Side-chain recognition of a DUF1801 domain-containing protein by a minibinder

The target was a DUF1801 domain-containing protein from Rhodobacterales.

Target sequence: MRTLIKSVAQADPTIGSVREERAWGQPSFRTPHKGIGTAVRLGRSKSGIPHLYVHCQTTLIADFRAKWGDDFAYDGNRGLAVTDPNDPRIADFIHSVLSYRLR

Starting binder sequence: SMLARFVEKYFKMFGYEQKLPELQKLVQVIEQNPQVRAAAEQRAAALLQRLEGLKGKSLEAWEELEREGEAFLEDLMRRYYHG

The predicted pose of the binder on its target:
Amino acid sequence: MRTLIKSVAQADPTIGSVREERAWGQPSFRTPHKGIGTAVRLGRSKSGIPHLYVHCQTTLIADFRAKWGDDFAYDGNRGLAVTDPNDPRIADFIHSVLSYRLR
Amino acid sequence: SMLARFVEKYFKMFGYEQKLPELQKLVQVIEQNPQVRAAAEQRAAALLQRLEGLKGKSLEAWEELEREGEAFLEDLMRRYYHG
């Protein structure tokens, strides 16, 4: 997931890069410039399934759910389960996070 | 304690609930030091009040308070948790 997040940022010159931090032991990625995107965290559900977590005040999960419905599993308004990181829709979601404020 | 209340609400509001039991144990350990309780009480109360008023505020306001809360807790742990 780290490599995918970094590659999504590098593929779009408007984003360019990400800053990786830790948030209570979870890797967290955000755009260095506040006006471009918002943060995404890497975590796992209680059952151990990898998830991408975003801020619950964003529309990111709701927008993705409106597009793809139950093709994916969600954790409220903050979590997207990742069973196949090679699904191009996962890369598209990450791009939406990292470009959130350009919308 | 206000620190314990702040940690519980902070971790729930920002989606760190799975870390909450671990952090509650750390708070209990460092609060055995009365200096920690005194130093943390007023600031934790102020931050808790801001958390309670956060509903309906912008994403920017939520992100700012998340960072302030993280900085507060990390500084407290750095100063008083050595094990």
């Amino acid at each position: 997931m780290r490599t995918l997040i970094k590659s999504v940022a590098q593929a779009d010159p408007t984003i360019g890069s990400v800053r990786e931090e830790r948030a209570w032991g979870q890797p967290s990625f955000r755009t260095p410039h506040k006006g471009i995107g918002t943060a995404v965290r890497l975590g796992r559900s209680k059952s151990g399934i990898p998830h991408l977590y975003v801020h619950c005040q964003t529309t990111l999960i709701a927008d993705f759910r409106a597009k793809w419905g139950d093709d994916f599993a969600y954790d409220g308004n903050r979590g997207l389960a990742v069973t196949d990181p090679n699904d191009p829709r996962i890369a598209d979601f990450i791009h939406s996070v990292l470009s959130y404020r350009l919308r | 304690s206000m620190l314990a209340r702040f940690v519980e609400k902070y971790f729930k509001m920002f989606g760190y609930e799975q870390k909450l039991p671990e952090l509650q144990k750390l708070v209990q350990v460092i609060e055995q030091n009365p200096q920690v309780r005194a130093a943390a009480e007023q600031r934790a109360a102020a931050l808790l009040q801001r958390l309670e008023g956060l509903k309906g505020k912008s994403l920017e306001a939520w992100e700012e308070l998340e960072r302030e809360g993280e900085a507060f807790l990390e500084d407290l742990m750095r100063r008083y948790y050595h094990g």

All structures and binding effects described here were predicted by computation, and none was measured in a laboratory.

The first mutant carried Q18H in binder helix 2, where Gln18 had hydrogen-bonded to the backbone of target Arg44. Judged against the starting template, it conferred improved predicted binding. His18 bonded instead to the backbone of target Trp24 and lay against Gln26, probably benefiting from a ring that can both hydrogen-bond and pack. This mutant became the template.

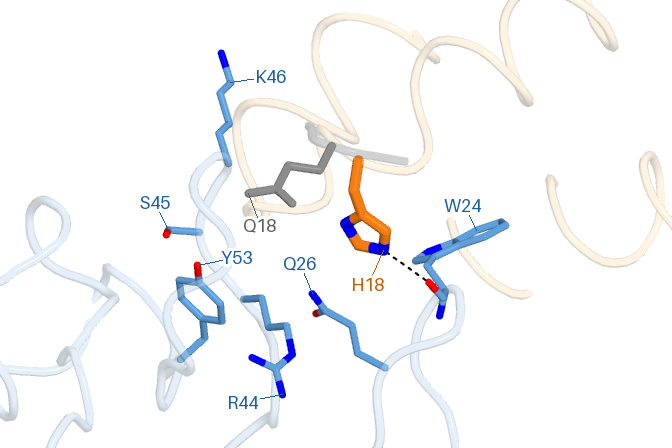
Q18H, with the old side chain in gray, the new one in orange, and target residues including Trp24, Gln26 and Arg44 in blue. Throughout, dashed lines are the polar contacts of just the one model drawn; the text counts only contacts that most of the models share.

E74K reversed the charge of binder Glu74, a helix 4 residue resting on target Trp24. The model suggested that recognition was essentially unaffected, and the template was kept. Lys74 met the same ring, now joined by binder Met77, so the contact seemed to depend little on charge.

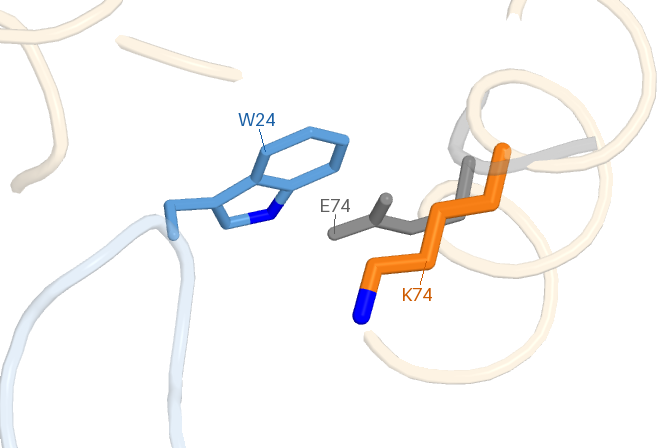
E74K beside target Trp24.

Y16M replaced binder Tyr16 in helix 2, which touched target Ala23, Trp24 and Arg41. With this substitution, recognition was predicted to deteriorate sharply, and it was dropped. No reliable bound arrangement emerged. A flexible methionine presumably could not replace a broad aromatic ring spanning these residues.

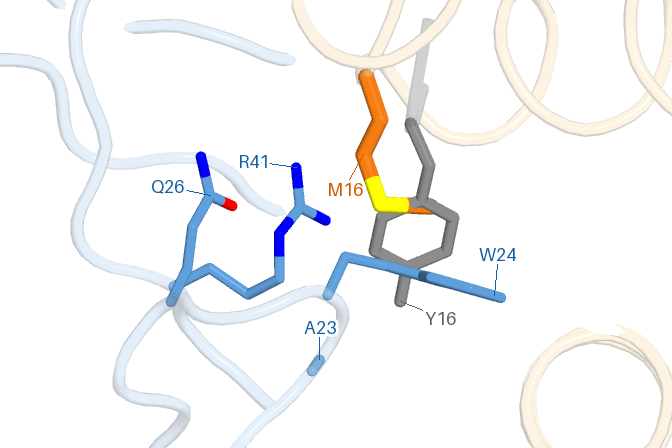
Y16M among target Ala23, Trp24, Gln26 and Arg41.

L59Y enlarged binder Leu59 in helix 4, which nestled against target His55, Thr58 and Tyr100. Predicted binding fell far below that of the template, so leucine stayed. The binder again could not be placed with confidence, possibly because tyrosine was too bulky for this site.

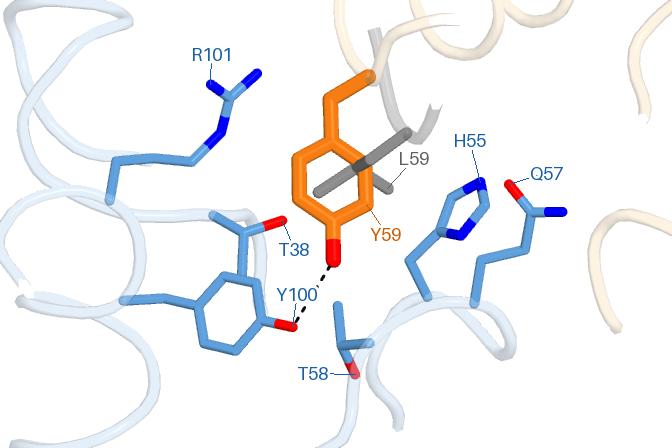
L59Y near target His55, Thr58 and Tyr100.

The next mutant combined F14Y/E60D/E63I/E74K. In binder helix 1, Phe14 had made backbone hydrogen bonds to target Arg41 and Arg78. In helix 4, Glu60 and Glu63 had formed salt bridges with target Arg101, Glu63 had also bonded to target Thr38, and Glu74 had touched target Trp24. Relative to the template, the combination improved computed binding, and all four substitutions were carried forward.

On the binder, Tyr14 kept the bond to Arg41, Asp60 kept the salt bridge, and Lys74 and Met77 lay against Trp24. Ile63 gave up the polar contacts of glutamate and packed against target His55. This nonpolar contact may have helped, but no single substitution could be credited.

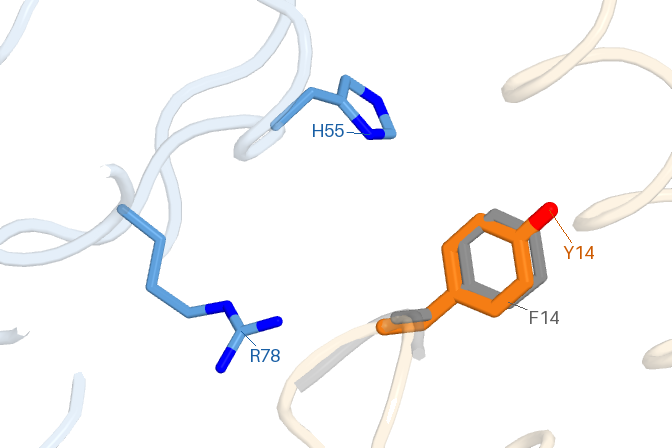
F14Y with target His55 and Arg78.

W62D put a small acid in place of binder Trp62, which reached from helix 4 to cover target Cys56 and Gln57. The model indicated severely hindered recognition, and the mutant was set aside. Asp62 touched and hydrogen-bonded to Gln57 but lost Cys56, while binder Tyr10 gained a bond to target Trp24. The new bonds apparently could not repay the loss of the large indole surface.

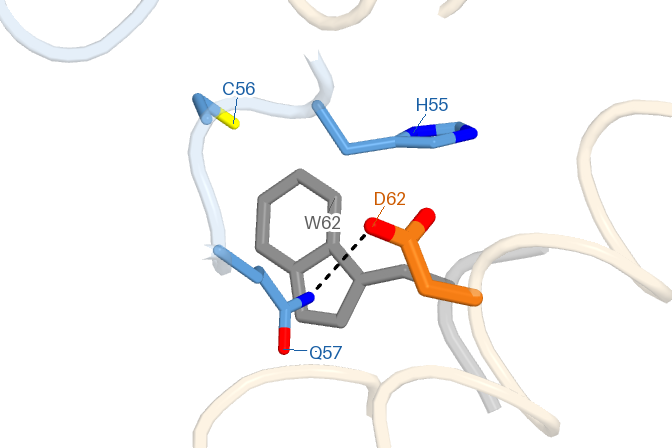
W62D next to target His55, Cys56 and Gln57.

K55H altered binder Lys55, a loop residue with no lasting contact with the target. Recognition was predicted to continue much as before, and the template stood. The histidine also found no partner, which probably explained the indifference.

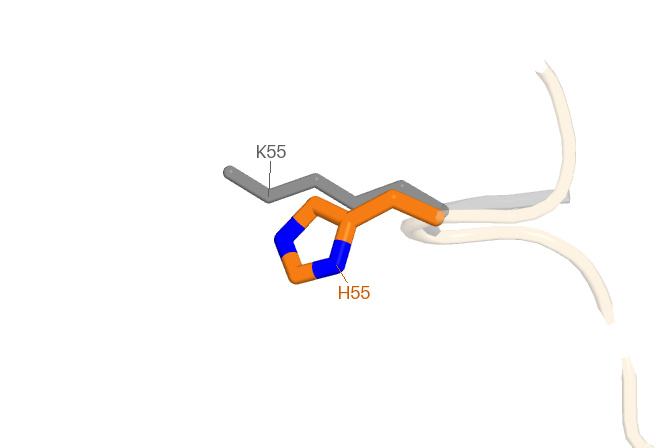
K55H, with no target residue near enough to show.

E64R reversed the charge of binder Glu64, which lay in helix 4 without consistently touching the target. Computed binding stayed roughly level with the template, and the substitution was not retained. Arg64 was equally unengaged, suggesting that charge mattered little here.

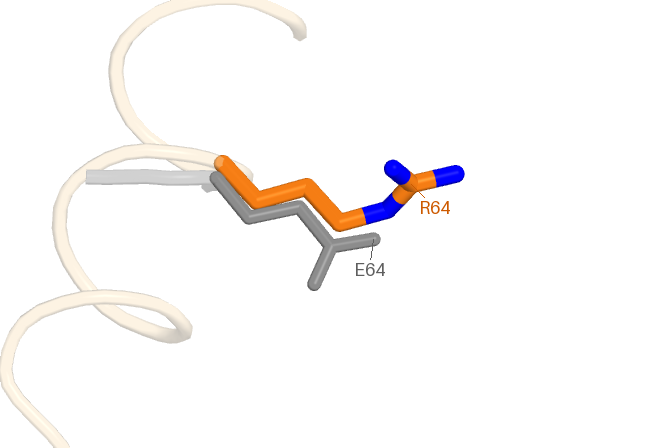
E64R, with no target residue in close range.

K12Y/W62A/I63L/K74R changed four binder residues. Lys12 in helix 1 had grazed target Arg78, Trp62 had covered target Cys56 and Gln57, and Ile63 and Lys74 had rested on target His55 and Trp24, respectively. Compared with the template, the mutant showed greatly diminished predicted binding and was discarded.

Binder Tyr12, Leu63 and Arg74 preserved their predecessors' contacts, but Ala62 only brushed target His55 and Gln57. Elsewhere, target Arg78 gained a salt bridge with binder Glu17 and lost a backbone bond with Met13. Removal of the indole was the likeliest cause, given the result of W62D, although it was not isolated here.

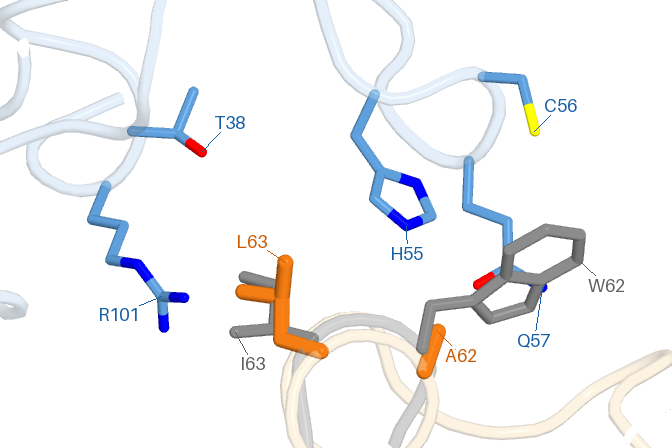
W62A/I63L near target Thr38, His55, Cys56 and Gln57.

In A4I/M13K/H18D/E66Q, binder Ala4 had lacked a steady partner, and Met13, also in helix 1, had made a backbone bond to target Arg78. His18 had engaged target Trp24 and Gln26, while Glu66 in helix 4 had skimmed target His55. The model suggested that this set hindered recognition, and it was not adopted.

Binder Ile4 remained unengaged, Lys13 kept the backbone bond, and Gln66 gained a hydrogen bond to His55. Asp18, however, merely grazed target Lys46, and binder Lys19, Leu23 and Met77 all lost contact with Trp24. Loss of the histidine contacts plausibly outweighed the gains.

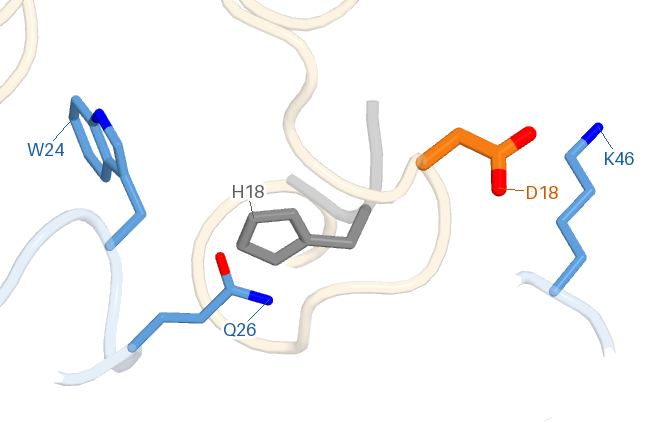
H18D with target Trp24, Gln26 and Lys46.

F11W/K12D/W62L replaced binder Phe11, which leaned from helix 1 onto target Trp24, along with Lys12 near target Arg78 and Trp62 over target Cys56 and Gln57. Predicted binding was down steeply, leaving the template in place. Binder Trp11 made no stable contact, Asp12 took over from Met13 in backbone bonding to Arg78, and Leu62 reached target His55 and Gln57 but not Cys56. Either disturbed aromatic contact could have contributed.

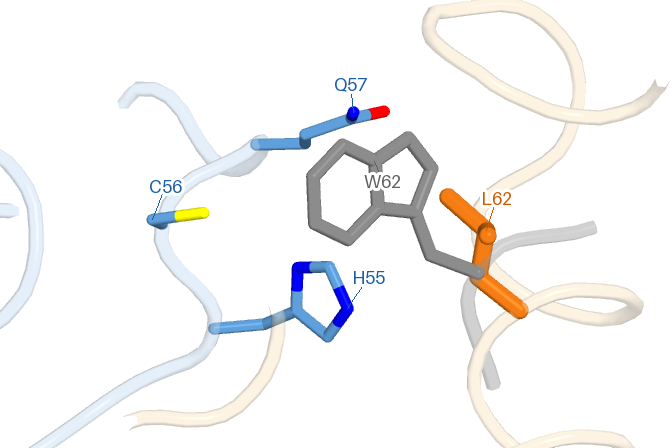
W62L beside target His55, Cys56 and Gln57.

K12S/K19A/L23A shortened three binder side chains: Lys12, which had lightly touched target Arg78, and Lys19 and Leu23 in helix 2, which had both packed against target Trp24. Judged against the template, it conferred improved modelled binding and became the new template.

Binder Ser12 formed a backbone bond to Arg78, Gly15 formed one to target Arg41, and Glu66 hydrogen-bonded to target His55. The two alanines made little or no contact. Smaller side chains may have let the backbone settle more favorably, though their separate effects were unresolved.

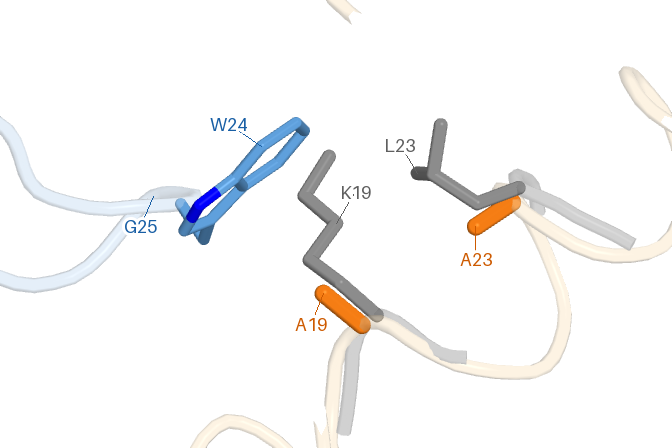
K19A/L23A near target Trp24 and Gly25.

S12K/Y14F/H18Q/D60E restored four starting residues. Binder Ser12 and Tyr14 had made backbone bonds to target Arg78 and Arg41, respectively, His18 had bonded to target Trp24 and Gln26, and Asp60 had paired with target Arg101. With these reversions, recognition was expected to deteriorate greatly, and none was kept.

Binder Glu60 maintained the salt bridge, but Lys12 and Phe14 made only glancing contacts, Gln18 returned to the backbone of target Arg44, and Leu59 left target Tyr100. The loss of several hydrogen bonds together offered a likely explanation.

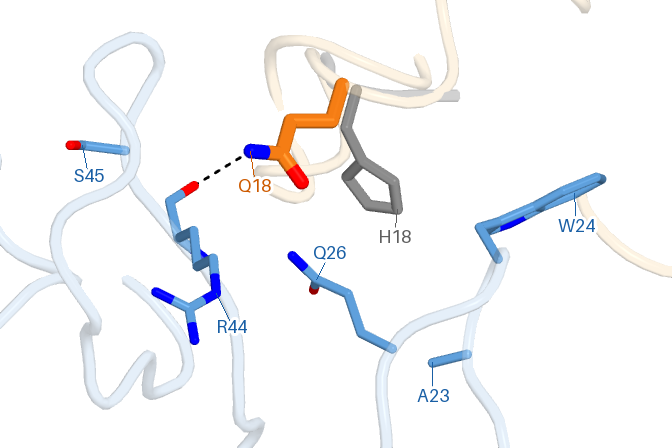
H18Q among target Trp24, Gln26 and Arg44.

I63H introduced a polar ring where binder Ile63 lay against target His55. Computed binding was down relative to the template, which kept its isoleucine. His63 still touched His55, but binder Leu59 lost target Thr58 and Tyr100, and binder Glu66 lost its bond to His55. The ring seemed to unsettle its neighbors.

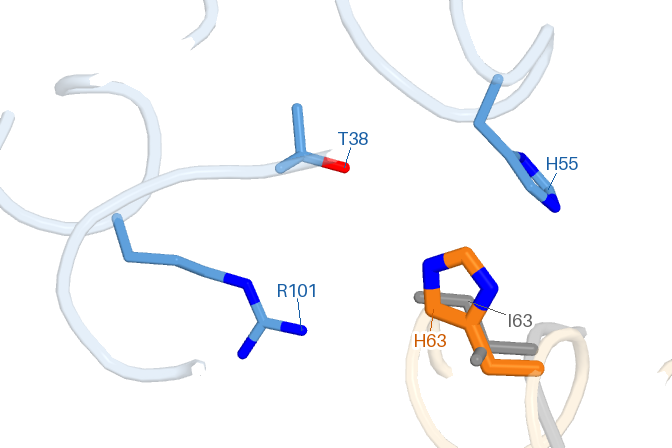
I63H with target Thr38, His55 and Arg101.

Y14F/H18E/K74Q altered binder Tyr14, backbone-bonded to target Arg41, together with His18, bonded to target Trp24 and Gln26, and Lys74, resting on that same tryptophan. Against the template, predicted binding was greatly diminished, and the mutant was rejected. Binder Phe14 and Gln74 kept the earlier contacts, whereas Glu18 scarcely reached Gln26, and Ile63 and Glu66 disengaged from target His55. Losing His18 was a probable cause, although a role for the Tyr14 hydroxyl could not be excluded.

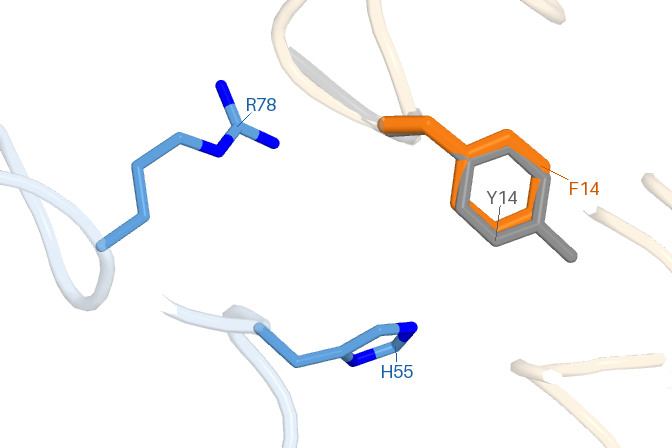
Y14F beside target His55 and Arg78.

K74E returned binder Lys74, still against target Trp24, to glutamate. The model suggested no appreciable effect on recognition, and the template was unchanged. Glu74 met the same ring, probably through the methylene groups common to both side chains.

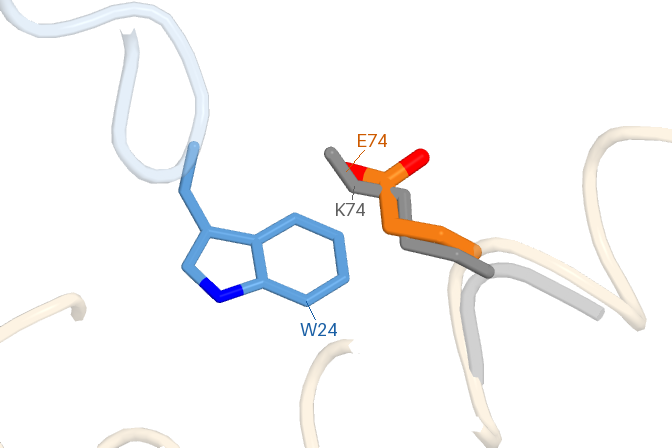
K74E next to target Trp24.

The best design overall carried K12S/F14Y/Q18H/K19A/L23A/E60D/E63I/E74K. It was predicted to bind far better than the starting design, and its interface was modelled with confidence.

Final binder sequence: SMLARFVEKYFSMYGYEHALPEAQKLVQVIEQNPQVRAAAEQRAAALLQRLEGLKGKSLDAWIELEREGEAFLKDLMRRYYHG

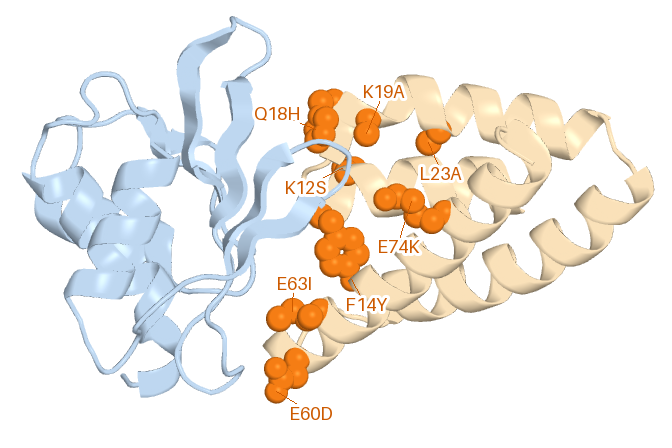
The final complex, with the target in pale blue, the binder in pale orange, and side chains differing from the start as orange spheres.

Taken together, the predictions favored a binder that surrounded target Trp24 with Tyr10, Phe11, Tyr16 and helix 4 residues 70, 73, 74 and 77. They preferred an aromatic ring at binder position 16 and a histidine at 18 that could hydrogen-bond to target Trp24 and Gln26. Along the target loop from His55 to Thr58, they favored a compact leucine at binder position 59, a broad tryptophan at 62 and a nonpolar isoleucine at 63. Backbone bonds from binder residues 12 to 15 to target Arg78 and Arg41, and an acid at 60 facing target Arg101, completed the preferred arrangement.

Binder positions 55, 64 and 74 tolerated the changes tried, and alanine sufficed at 19 and 23 alongside Ser12. The predictions argued against methionine at 16, tyrosine at 59 and histidine at 63, and disfavored every mutant that shrank Trp62 or gave up His18, even when new hydrogen bonds appeared.